User: An arginine sits at the end of a helix in the site on my target, a DUF424 domain-containing protein from Candidatus Woesearchaeota. The binder is a nanobody, numbered sequentially.

Target: MKMIVKTHKTHDGRRVIAVCDSEILGKKFEDKGMQLDLSCSFYKGDEKTDEELLEELKRPGSVNIVGEKSIKFFVERGLIDKNSVIRIKNVPHAQCVLMG

Starting nanobody: QVQLVESGGGLVQAGGSLRLSCAASGFTGTIVLMRWYRQAPGKEREWVAAIFVRAGEIYYADSVKGRFTISRDNAKNTVYLQMNSLKPEDTAVYYCNVLSRDSNGRLYFYWGQGTQVTVSA

Co-folded model of the target and the binder:
């Protein structure tokens, strides 16, 4: 399985990277007043290889990660702590920041 | 004081071998990922190889697969690049790059100063 990756630039030039599992793109999840909305353009990127995604991690920015497979990739590699993962309708979500 | 010290570069004939080292010290956080990059004259810096410290997963650029081997010494926080079957196209300054995670979960990346590799025909 490949992750769907979209890189955004803010008006001040910083990068915001959206990463999600291909099978959940376009879906919305809501539980207990919290919402994950994967139907918006923020997550609508392209399939990337592991190497292509890792290249994005050499510049300052932030990464928003949604889905079991995407979260597993980041946790197993030590890029995020498993305790920082939040679940909405049993869909995991986390964020990490690259300081530079 | 974070330090990355590269060594092992030099002049070698095509078909030869070199072994690069990058010793990482002074980190207070957890080293997550160690990478090698290279920059040939007139070209942009390009990725060569990567190794994740915890999981041990290894990645290579297509141009070096089967010729270069990345490895590390767990006891010394040192990453190596064994370069075999060298070609003139491998001539470049080779840079070490390290990604670490602090106690707040923030990721930081660091670059070494580089070591020159020159491969003569």
């Amino acid at each position: 399985m490949k992750m769907i990756v979209k890189t955004h630039k803010t008006h001040d030039g910083r990068r915001v990277i959206a990463v999600c599992d291909s099978e959940i793109l376009g879906k919305k999840f809501e539980d207990k007043g919290m919402q994950l909305d994967l139907s918006c353009s923020f997550y609508k990127g392209d399939e990337k290889t592991d190497e292509e995604l890792l290249e994005e991690l050499k510049r300052p920015g932030s990464v928003n990660i949604v889905g079991e497979k995407s979260i597993k990739f980041f946790v197993e590699r030590g890029l995020i702590d498993k305790n920082s993962v939040i679940r909405i309708k049993n869909v995991p979500h986390a964020q990490c920041v690259l300081m530079g | 004081q974070v330090q990355l010290v590269e060594s092992g570069g030099g002049l070698v004939q095509a078909g030869g071998s070199l072994r690069l080292s990058c010793a990482a010290s002074g980190f207070t956080g957890t080293i997550v990922l160690m990478r090698w990059y290279r920059q040939a004259p007139g070209k942009e810096r390009e990725w060569v190889a990567a190794i994740f410290v915890r999981a041990g997963e290894i990645y290579y650029a297509d141009s070096v697969k089967g010729r270069f081997t990345i490895s590390r010494d767990n006891a010394k926080n040192t990453v190596y690049l064994q370069m075999n079957s060298l070609k003139p196209e491998d001539t470049a300054v080779y840079y070490c790059n390290v990604l670490s995670r602090d106690s707040n979960g923030r990721l930081y990346f660091y670059w070494g100063q580089g070591t020159q590799v020159t491969v003569s025909a």

What surrounds that arginine?

Model: It is target R77, followed by a loop through G78 and L79. The site also takes in a helix carrying D50, L54 and K58, and a strand from C96 to M99. Every structure and outcome here is computed, with each swap judged from a predicted complex rather than measured.

User: What does V32->L do in the binder's CDR1?

Model: By the model, this mutant is less likely to bind, so the starting design remains the current lead. Leucine rests on target G78 and L79 just as valine does. Binder F52 loses target L79 while binder L107 gains it, which leaves the cause unclear.

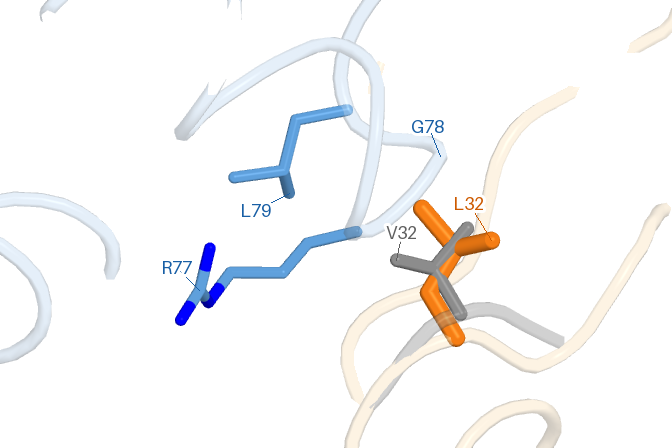
V32->L near target R77, G78 and L79, with the old side chain gray, the new one orange and target residues blue. Only one of the repeated predictions is pictured each time, with dashes for its possible hydrogen bonds; the discussion ignores those that don't recur across predictions.

User: And L107->D, in CDR3?

Model: Predicted binding becomes far less likely, with no reliable placement on the target. The leucine lies against target L98 and forms backbone hydrogen bonds with target V97 and M99. Aspartate probably puts a charge into a greasy patch.

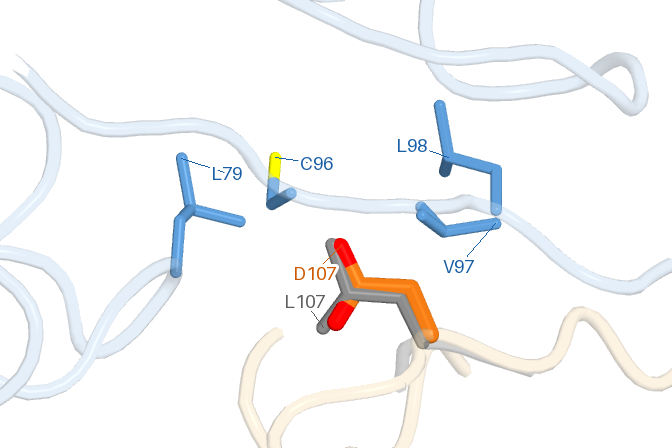
L107->D overlaid on the lead's pose, beside target L79, C96, V97 and L98.

User: How about A55->P in CDR2?

Model: The model finds it more likely to bind, and it becomes the current lead. Alanine only grazes target E76, while proline grazes R77 too, and binder L107 gains target L79. With so little direct contact, proline may help by stiffening the loop.

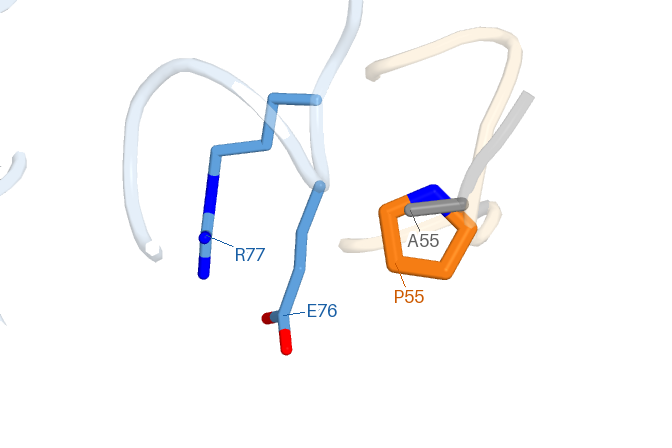
A55->P beside target E76 and R77.

User: What about R35->L/Y108->R?

Model: This mutant is more likely to bind, by the model, and takes over as the current lead. In CDR1, arginine's hydrogen bonds to the backbone of target L54 and L57 give way to leucine lying against target K58. In CDR3, arginine rests on target M99 as tyrosine does. Binder W47 moves from target E51 to K58, and binder L99 reaches target L98. Neither swap can be credited alone.

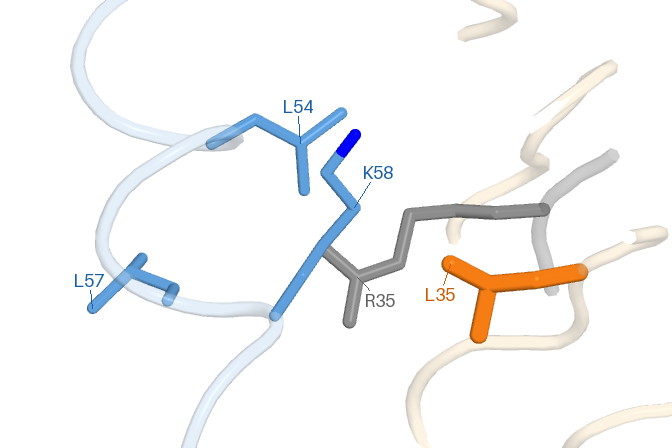
R35->L beside target L54, L57 and K58.

User: And E57->R/L107->W?

Model: Binding is far less likely in the prediction, which finds no convincing arrangement. Binder E57 in CDR2 forms a salt bridge with target R77, which arginine would repel. Tryptophan may also be too large for leucine's place among target L79, C96 and L98. Either could be responsible.

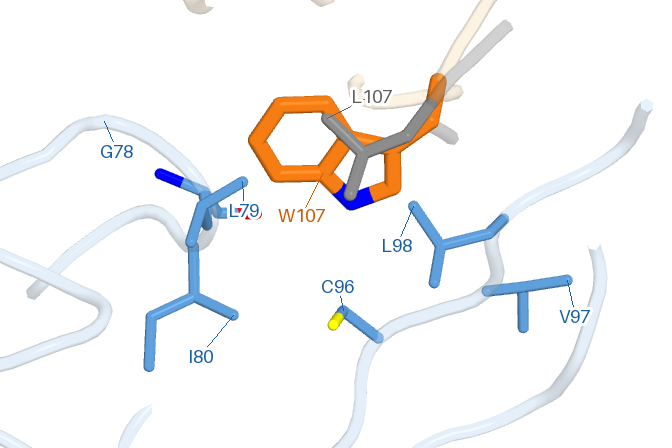
L107->W overlaid on the lead's pose, near target L79, C96, V97 and L98.

User: What happens with L33->I in CDR1?

Model: The model makes it far less likely to bind. Both side chains only brush target L54, but binder L35 loses target K58 and binder F109 loses target L98. Isoleucine branches closer to the backbone and may disturb its neighbors, though the contacts hardly explain so large a drop.

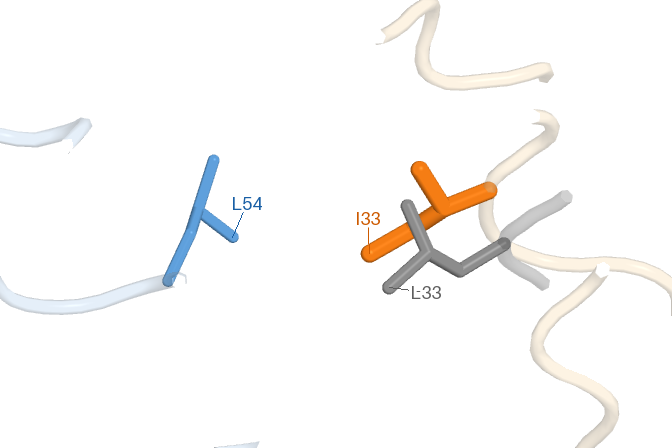
L33->I beside target L54.

User: How does R54->Y/R101->V fare?

Model: It is far less likely to bind, by the model, and has no trustworthy pose. In the lead, binder R54 in CDR2 hydrogen-bonds to the backbone of target V75 and E76, and binder R101 in CDR3 to that of G78. Arginine suits the free carbonyls at a helix end, and the replacements probably cannot serve them, but their effects are not separable here.

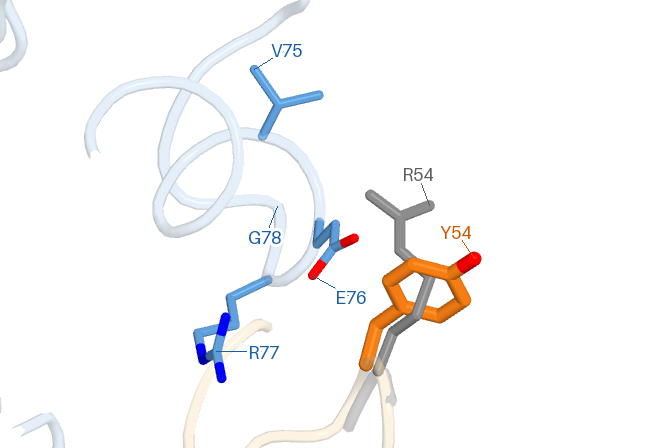
R54->Y overlaid on the lead's pose, beside target V75, E76, R77 and G78.

User: What does V32->L do on the current lead?

Model: Predicted binding is about as likely as before, so valine stays. Leucine adds target L79 to valine's contact with G78, while binder F52 loses L79 and binder L35 and W47 lose target K58. The gains and losses may cancel, and the earlier penalty seems to depend on background.

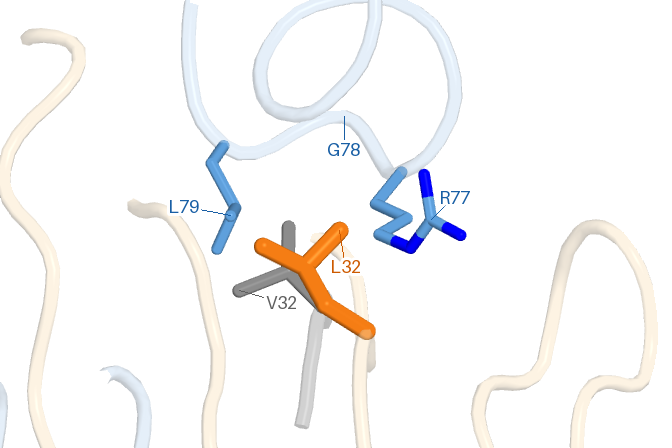
V32->L near target R77, G78 and L79.

User: And S100->G in CDR3?

Model: The model rates this mutant more likely to bind, making it the current lead. Neither residue keeps a steady contact with the target. Elsewhere, binder V32, L33 and F109 settle against target L79, L54 and P60 respectively, although binder L107 loses its backbone bond to target V97. Glycine may let the loop adopt a better-fitting shape.

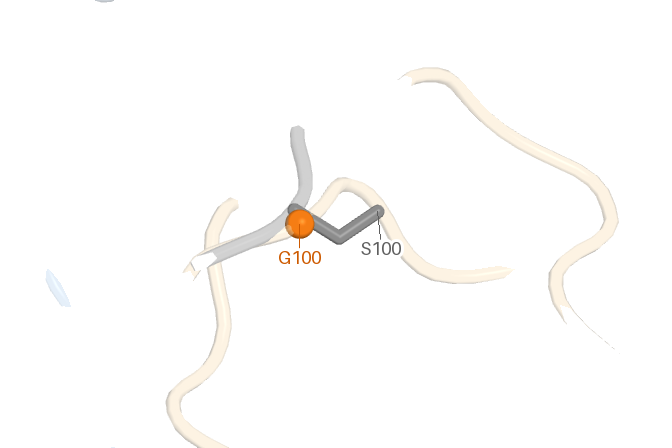
S100->G, with no target residue close enough to be drawn.

User: What about L107->F?

Model: Binding becomes less likely, by the model. Phenylalanine keeps leucine's contacts with target L79 and L98 and the backbone bond to M99. However, binder V32 loses target L79 and binder R101 loses its bond to target G78, so the ring may crowd that corner.

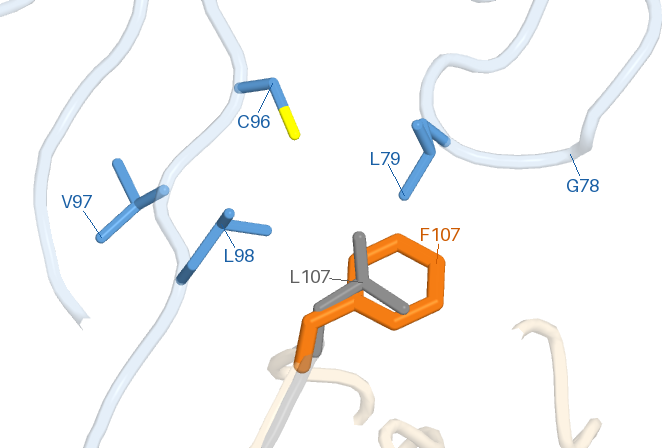
L107->F near target G78, L79, V97 and L98.

User: And V32->Y/R101->K?

Model: The pair is far less likely to bind, by the model, which cannot dock it with confidence. Tyrosine may overfill valine's spot on target G78 and L79. Lysine keeps the charge but lacks the forked tip arginine can offer those residues' backbone. The blame could lie with either.

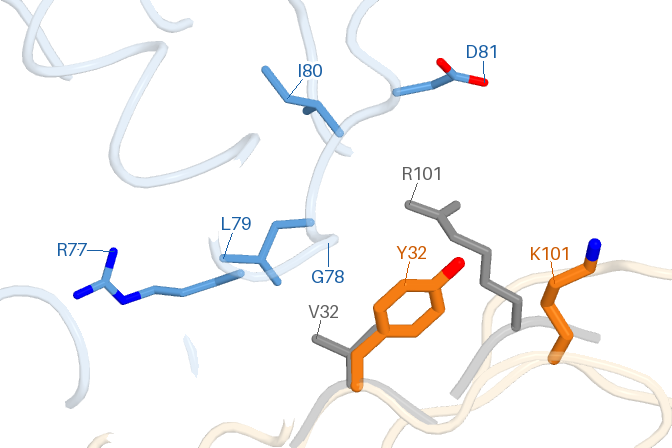
V32->Y/R101->K overlaid on the lead's pose, near target G78, L79, I80 and D81.

User: What does R101->F do?

Model: The prediction makes it less likely to bind. Arginine's hydrogen bonds to the backbone of target G78 and L79 disappear, and the ring merely skims those residues. Losing the bonds is the probable cost.

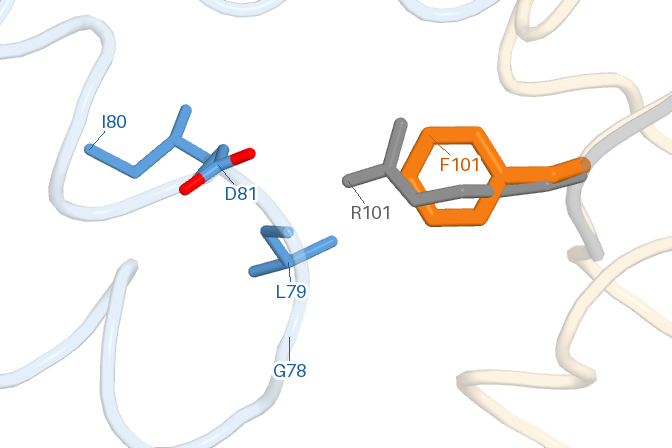
R101->F beside target G78, L79, I80 and D81.

User: And R101->I?

Model: This one is far less likely to bind, by the model, with no dependable pose. Isoleucine likewise has no side-chain donor for the target's G78 and L79 backbone. The contacts do not show why it fares worse than phenylalanine.

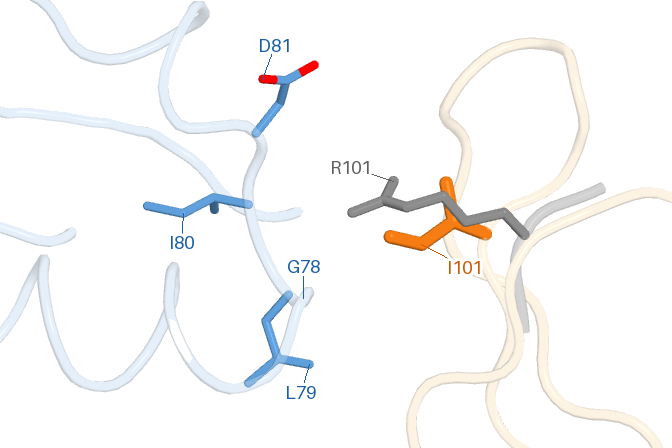
R101->I overlaid on the lead's pose, beside target G78, L79, I80 and D81.

User: How about F109->D in CDR3?

Model: Modelled binding is far less likely, and the binder's position becomes uncertain. The ring lies across target K58, R59 and P60 while its backbone bonds to target M99. Despite the positive charges nearby, aspartate apparently cannot replace that broad nonpolar surface.

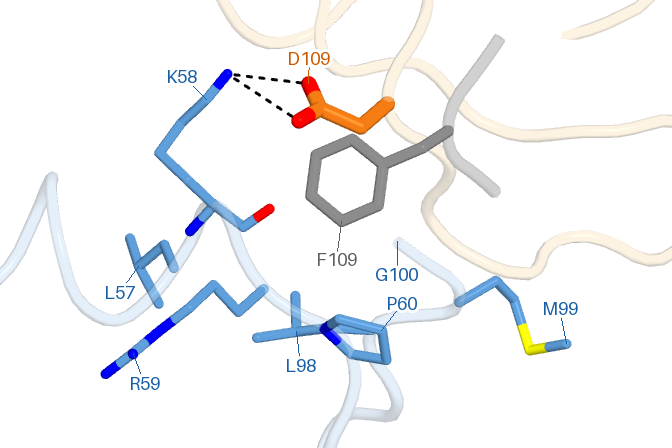
F109->D overlaid on the lead's pose, near target K58, R59, P60 and M99.

User: What happens with E57->W?

Model: By the model, it is far less likely to bind, and no clear pose emerges. Tryptophan removes an acid from beside target D50, but also gives up the salt bridge to target R77. That bridge probably outweighs the repulsion, though added bulk may matter too.

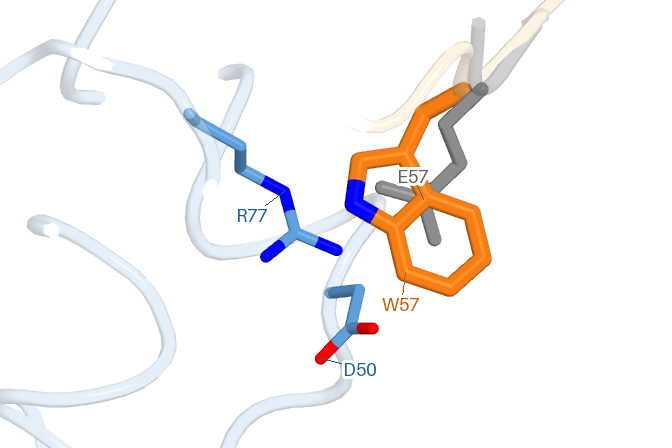
E57->W overlaid on the lead's pose, beside target D50 and R77.

User: And F109->L?

Model: The model finds this mutant far less likely to bind. Leucine still meets target K58, R59 and P60 and keeps the backbone bond to M99, but binder L35 and W47 lose target K58. The flat ring may hold this region in a way leucine cannot.

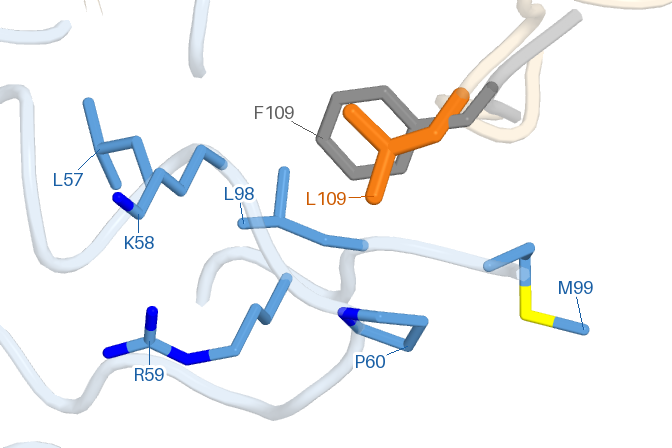
F109->L near target K58, R59, P60 and M99.

User: Which design comes out best overall?

Model: The one carrying R35->L/A55->P/S100->G/Y108->R. By the model, it is far more likely to bind than the start, and its interface is predicted with confidence.

Its sequence: QVQLVESGGGLVQAGGSLRLSCAASGFTGTIVLMLWYRQAPGKEREWVAAIFVRPGEIYYADSVKGRFTISRDNAKNTVYLQMNSLKPEDTAVYYCNVLGRDSNGRLRFYWGQGTQVTVSA

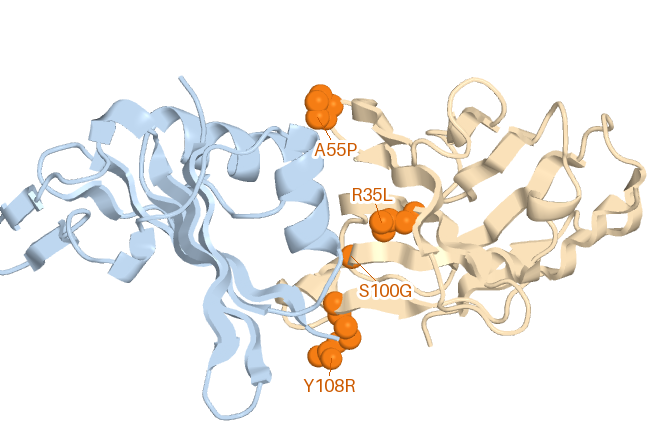
The final complex, with the target pale blue, the binder pale orange and side chains that differ from the start as orange spheres.

User: So what does this target want from a binder?

Model: The predictions favor polar partners around the target's helix end: glutamate at binder 57 for target R77, and arginine at binder 101 for the G78 and L79 backbone. Binder R54 bonds to the same helix end, though it is never changed alone.

Elsewhere they favor closely fitted nonpolar side chains: leucine at binder 107 against target L79 and L98, phenylalanine at binder 109 across target K58 to P60, and leucine at binder 33 by target L54. Proline at binder 55 and glycine at binder 100 seem to help through loop shape, while binder L35 and R108 are supported only as a pair.

In the binder, the predictions argue against acids at 107 or 109, a ring at 107, and nonpolar replacements at 57 or 101. Even swaps as conservative as L33->I and F109->L carry a large predicted cost.